Researcher: The target is cytidine deaminase from an actinomycete.
Target sequence: MNEIDWNALRDNAHGAMRHAYAPYSNFPVGAAALVDDNRIVTGCNVENVSYGLGLCAECGLVSNLHSTGGGRLVAFSCCDSRREILMPCGRCRQLLYEFGGADLLVDTATGPRRLAELLPDAFGPDNLDEGRVNNHA
Starting nanobody sequence: QVQLQESGGGLVQAGGSLRLSCAASGSIGKNYLMTWYRQAPGKQREWVATMTSDGYLSYASSVEGRFTLSRDNAKNTVYLQMNSLKPEDTAVYYCNLGEGLRSYWGQGTQVTVSS
Everything said here about structure or binding is computed, read from a model's score for the interface, and none of it is measured at the bench.

Researcher: The first round makes two replacements in the starting nanobody, D54Q in CDR2 and G100P in CDR3, with residues numbered straight along each chain. Is the double variant expected to keep, gain or lose binding to the target?

Modeller: It is likely to lose binding, by a wide margin, so the start remains the running best. In the start, the binder's D54 forms a salt bridge with the target's R72, and the backbone of G100 hydrogen-bonds to the target's R114. With both replacements in place, the model finds no pose it trusts, so no new contacts can be read. Q54 has no charge to offer R72, which probably contributes, but the round can't separate the two changes.

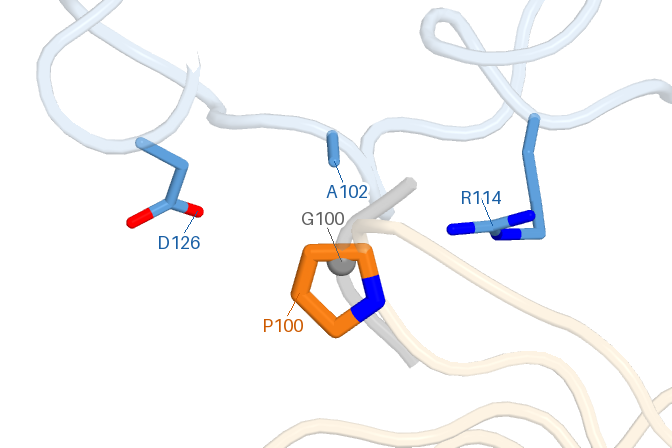
G100P on the binder, with the old side chain in gray, the new one in orange, and the target's A102, R114 and D126 in blue. Dashes in these pictures mark polar contacts in a single prediction; the discussion ignores those that don't recur across predictions.

Researcher: The next round takes the start again and pairs two CDR2 replacements, T50S and S58V. Is binding to the target preserved in this variant?

Modeller: No, the prediction is a large reduction, and the start stays in front. T50 packs against the target's L105. S58 touches I4 and hydrogen-bonds to W6, both on the target. The variant has no reliable modelled pose. A likely factor is that V58 has a purely hydrocarbon side chain, which can't replace the serine hydroxyl near W6. T50S changes at the same time, so its share of the loss is unknown.

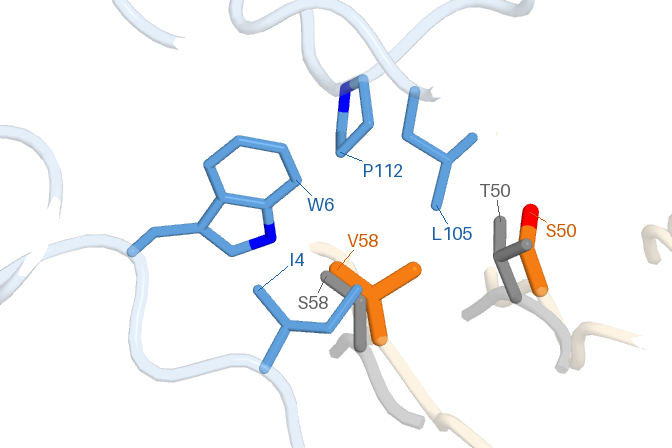
T50S and S58V on the binder, shown with the target's I4, W6, L105 and P112.

Researcher: Now a single replacement on the start, Y59F, at the far end of CDR2. With respect to the target, is it predicted to be an improvement on the running best?

Modeller: No, it comes out roughly equal in the predictions, and it isn't carried forward. Y59 lies against the target's E3, and F59 does the same. The two side chains differ only by a hydroxyl, and the ring that makes the contact remains. The inference is that this hydroxyl contributes little here.

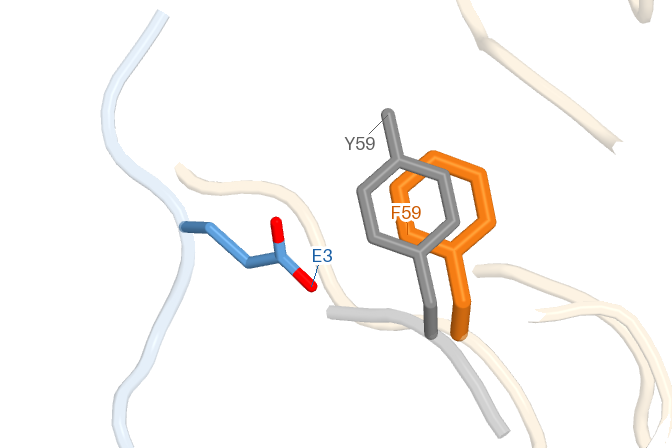
Y59F on the binder, beside the target's E3.

Researcher: The following round combines Y32R in CDR1 with T50Q in CDR2, again on the start. Would you expect the pair to loosen this binder's hold on the target?

Modeller: Yes, the modelled hold loosens greatly, and the start is kept. Y32 has only a slight contact with the target's D103, while T50 packs on the target's L105. Neither replacement can be placed with confidence. Q50 is longer and more polar than threonine, which may suit the greasy side chain of L105 poorly. R32 arrives in the same variant, though, so the loss can't be pinned on either one.

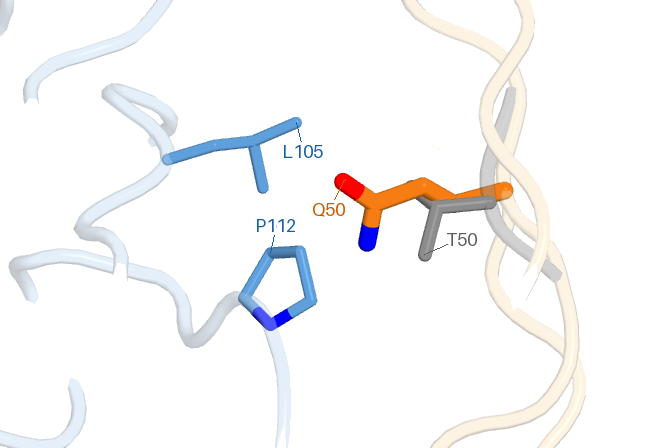
T50Q on the binder, near the target's L105 and P112.

Researcher: Next come Y59I in CDR2 and G98S in CDR3, made together on the start. Judge the variant: does binding to the target drop?

Modeller: Yes, it drops far in the predictions, and the running best is unchanged. Y59 packs on the target's E3, and G98 makes marginal contact with the target's D103 and R114. The model gives no dependable pose for the pair. Isoleucine is greasy but has no aromatic ring, unlike the phenylalanine that position 59 accepts. That may matter, though G98S could equally be responsible.

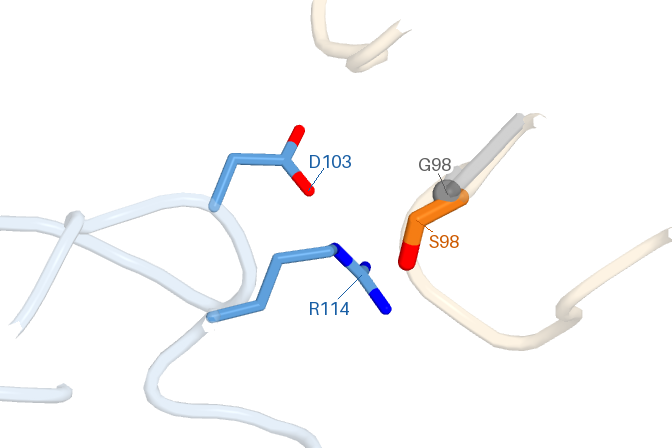
G98S on the binder, with the variant laid onto the earlier design's pose, near the target's D103 and R114.

Researcher: Two neighbours in CDR2 change in this round, Y56D and L57H, still on the start. Is the variant expected to keep, gain or lose binding?

Modeller: It is likely to lose binding, and heavily, so the start stands. Y56 packs among the target's N2, I4, L34 and V74, and its side chain hydrogen-bonds to N38 and to the backbone of D36. L57 packs on the target's M1, and its backbone pairs with the backbones of N2 and I4. The variant yields no trustworthy pose. D56 is small and charged where a large ring sat among mostly greasy neighbours, a plausible cause, but L57H is not tested apart from it.

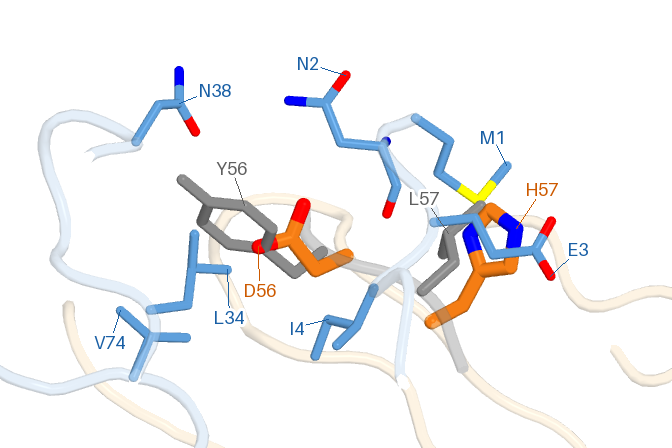
Y56D and L57H on the binder, with the target's M1, N2, E3, I4, L34, N38 and V74.

Researcher: One replacement now, G29S in CDR1, on the start. Is binding to the target preserved?

Modeller: It is preserved and improved, according to the predictions, and G29S is carried forward. The gain is clear rather than dramatic. Neither G29 nor S29 has a steady contact with the target, so the contacts don't explain it.

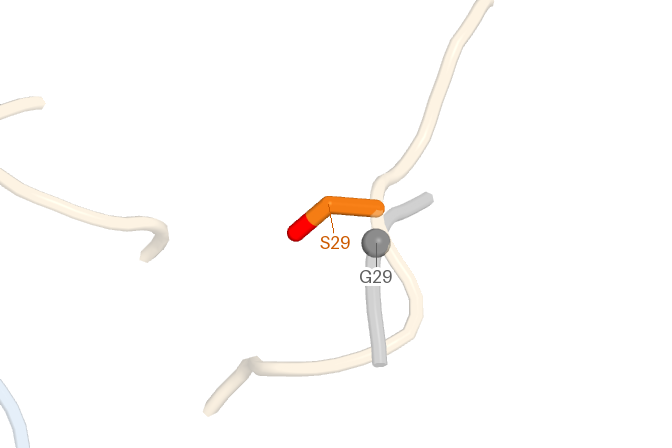
G29S on the binder, with no target residue close enough to be drawn.

Researcher: With G29S in the running best, the next round adds Y56R and S58N, both in CDR2. Is this variant predicted to be an improvement?

Modeller: No, it is a long step backward in the predictions, and neither replacement is kept. Y56 still sits among the target's N2, I4, L34 and V74 and bonds to the backbone of D36, while S58 hydrogen-bonds to W6. The model can't settle the variant's pose. Arginine is long and charged and lacks the tyrosine's ring, so it probably fits that mostly greasy patch badly. S58N may add to the damage.

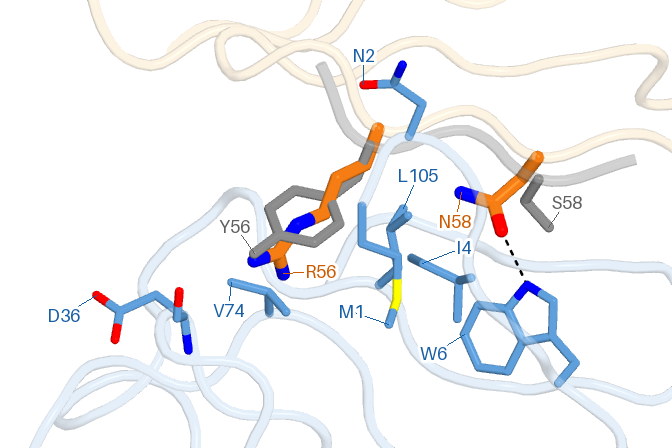
Y56R and S58N on the binder, with the target's M1, N2, I4, W6, D36, V74 and L105.

Researcher: This round changes position 56 alone, Y56E, on the running best. Would you expect it to loosen the binder's hold on the target?

Modeller: Yes, the predicted hold loosens severely, and Y56 stays. Because nothing else changes, this loss belongs to position 56. The tyrosine's packing against N2, I4, L34 and V74 on the target has no confidently modelled substitute. Glutamate brings a negative charge and no ring. Since positively charged arginine also fares badly in its pair, the missing aromatic ring is a likelier common thread than the sign of the charge.

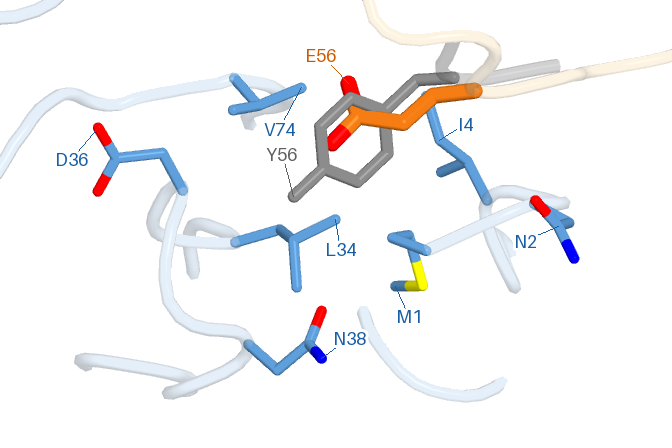
Y56E on the binder, with the target's M1, N2, I4, L34, D36, N38 and V74.

Researcher: Next, D54E in CDR2 and E99Q in CDR3 go together onto the running best. Judge the variant: does binding to the target drop?

Modeller: No, it climbs by a clear step in the predictions, and both replacements are carried forward. E54 keeps the salt bridge to the target's R72, although it also comes near D36, which carries the same charge. Q99, like E99 before it, only grazes the target's R114. Keeping an acid opposite R72 makes sense by charge, but the contacts don't show which replacement brings the gain.

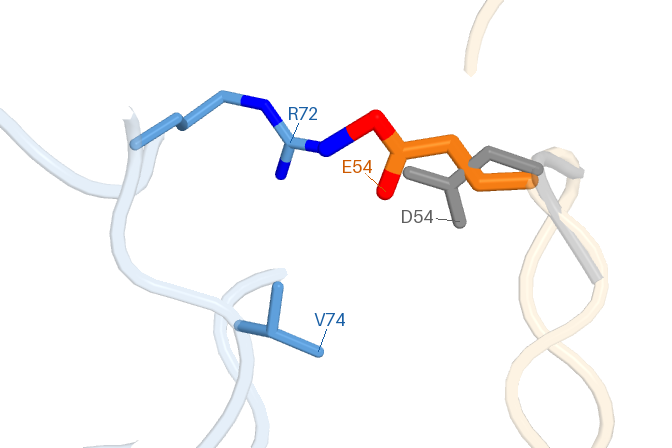
D54E on the binder, with the target's R72 and V74.

Researcher: The running best now holds G29S, D54E and E99Q. The next round makes one replacement in CDR1, L33V. Is it expected to keep, gain or lose binding?

Modeller: It is likely to gain binding, by a large margin, and L33V joins the running best. L33 packs on the target's D103, L105 and R114, and V33 packs on the same residues. The contact list therefore doesn't account for the size of the gain. Valine is smaller and still greasy, so a neater fit is possible, but that is only a guess.

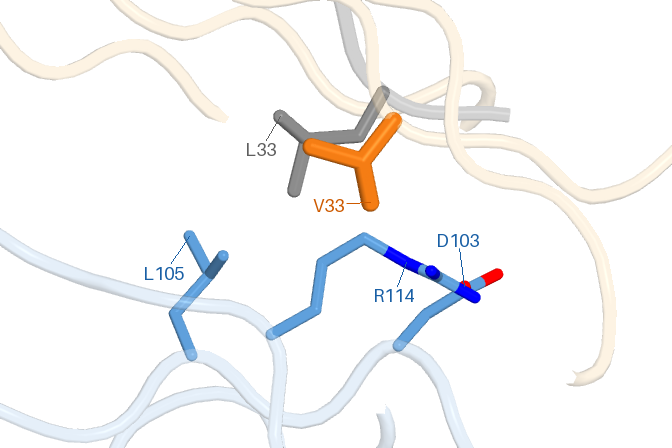
L33V on the binder, with the target's D103, L105 and R114.

Researcher: This round puts two earlier residues back, V33L and Q99E, on the running best. Is binding to the target preserved?

Modeller: No, it is greatly reduced in the predictions, and V33 and Q99 stay. L33 again packs on the target's D103, L105 and R114, while E99 lightly touches D103 as well as R114. The loss agrees with the preceding round, where L33V alone brings a large gain. Q99E may also cost something, since it sets a negative charge near D103, but its share isn't isolated.

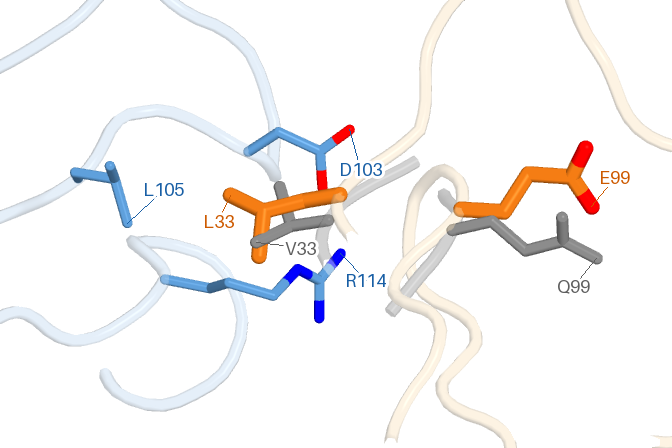
V33L and Q99E on the binder, with the target's D103, L105 and R114.

Researcher: Now G55L and Y56E, side by side in CDR2, on the running best. Is the variant predicted to be an improvement?

Modeller: No, it is a major step backward by prediction, and both are dropped. The backbone of G55 hydrogen-bonds with the backbone of the target's N2, and Y56 packs on N2, I4, L34 and V74. No believable pose emerges for the variant. Y56E is already predicted to be very damaging by itself, which could be enough to explain the result. Whether G55L does further harm can't be told.

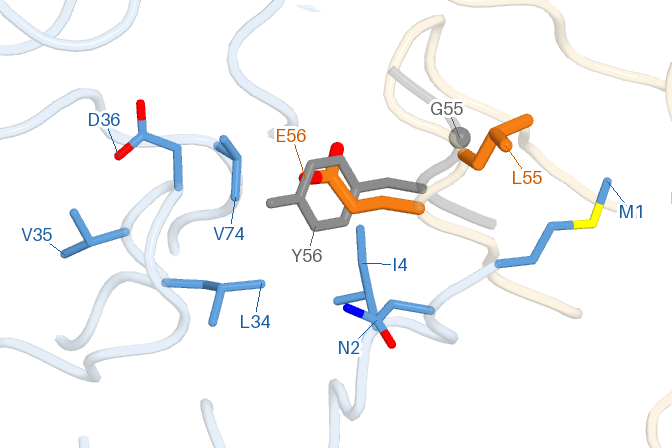
G55L and Y56E on the binder, with the target's M1, N2, I4, L34, V35, D36 and V74.

Researcher: A single CDR3 replacement follows, S103Q, on the running best. Would you expect it to loosen the hold on the target?

Modeller: No, the predicted hold is essentially unchanged, and S103 is retained. S103 only brushes the target's V133, and Q103 only brushes E117. One faint contact gives way to another, which fits a position with little influence on binding.

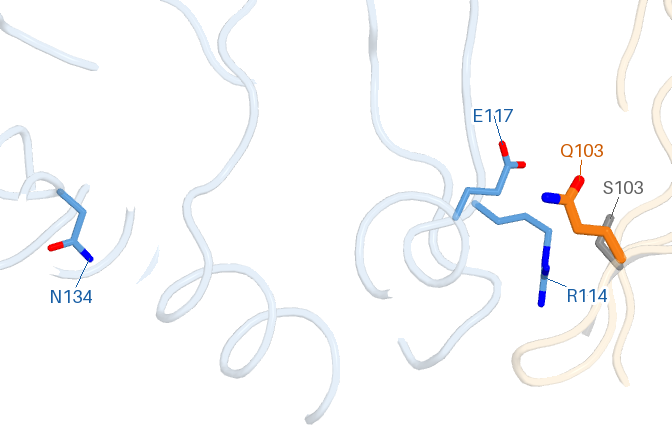
S103Q on the binder, with the target's R114, E117 and N134.

Researcher: And L101Q, also in CDR3, alone on the running best. Judge it: does binding to the target drop?

Modeller: No, it holds steady in the predictions, and L101 is kept. L101 packs on the target's E130. Q101 gives that up and hydrogen-bonds instead to Y97 and to the backbone of D121, both on the target. Glutamine is polar enough to make such bonds, and they seem to offset the lost packing without adding to it.

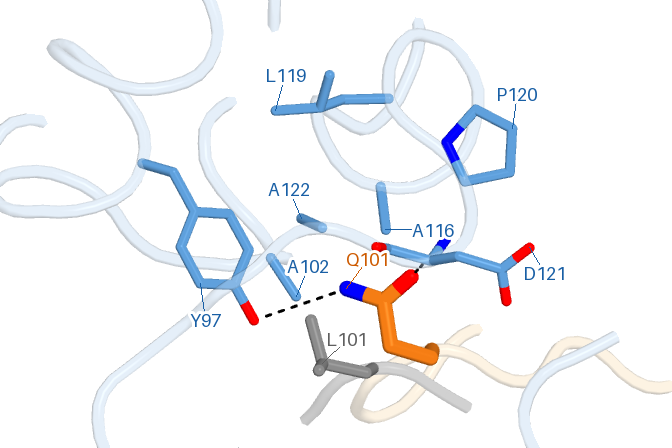
L101Q on the binder, with the target's Y97, A102, A116, L119, P120, D121 and A122.

Researcher: Which design finishes in front, and what does this target want from a binder?

Modeller: The best design is the start plus G29S, L33V, D54E and E99Q, and it is predicted to bind far better than the start.
Final nanobody sequence: QVQLQESGGGLVQAGGSLRLSCAASGSISKNYVMTWYRQAPGKQREWVATMTSEGYLSYASSVEGRFTLSRDNAKNTVYLQMNSLKPEDTAVYYCNLGQGLRSYWGQGTQVTVSS

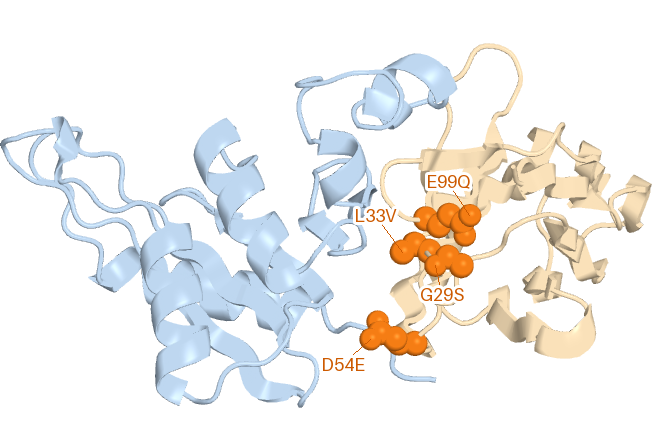
The whole final complex, with the target in pale blue, the binder in pale orange, and the side chains that differ from the start as orange spheres.

Modeller: The predictions favor a binder built around CDR2. Position 56 wants tyrosine, whose ring sits among the target's N2, I4, L34 and V74. Glutamate alone fails there, and aspartate and arginine fail in pairs, so charged side chains are best avoided. Position 54 appears to want an acid facing R72, though both tests there came with a second change. G55 and L57 meet the target's first strand-like stretch through their backbones, and T50 and S58 touch L105 and W6. Every variant altering one of these four scores much worse, but always in company, so caution is wiser than a firm rule.

At position 59 an aromatic ring against E3 is enough, with or without the hydroxyl. In CDR1, valine at 33 is strongly favored over leucine beside D103, L105 and R114, and serine at 29 helps for reasons the contacts don't reveal. In CDR3, G98 and G100 are safer left alone, although neither is tested by itself. Glutamine at 99 belongs to the best design, but its own effect is unproven. Positions 101 and 103 tolerate glutamine without gaining from it, so they look like freer places to vary.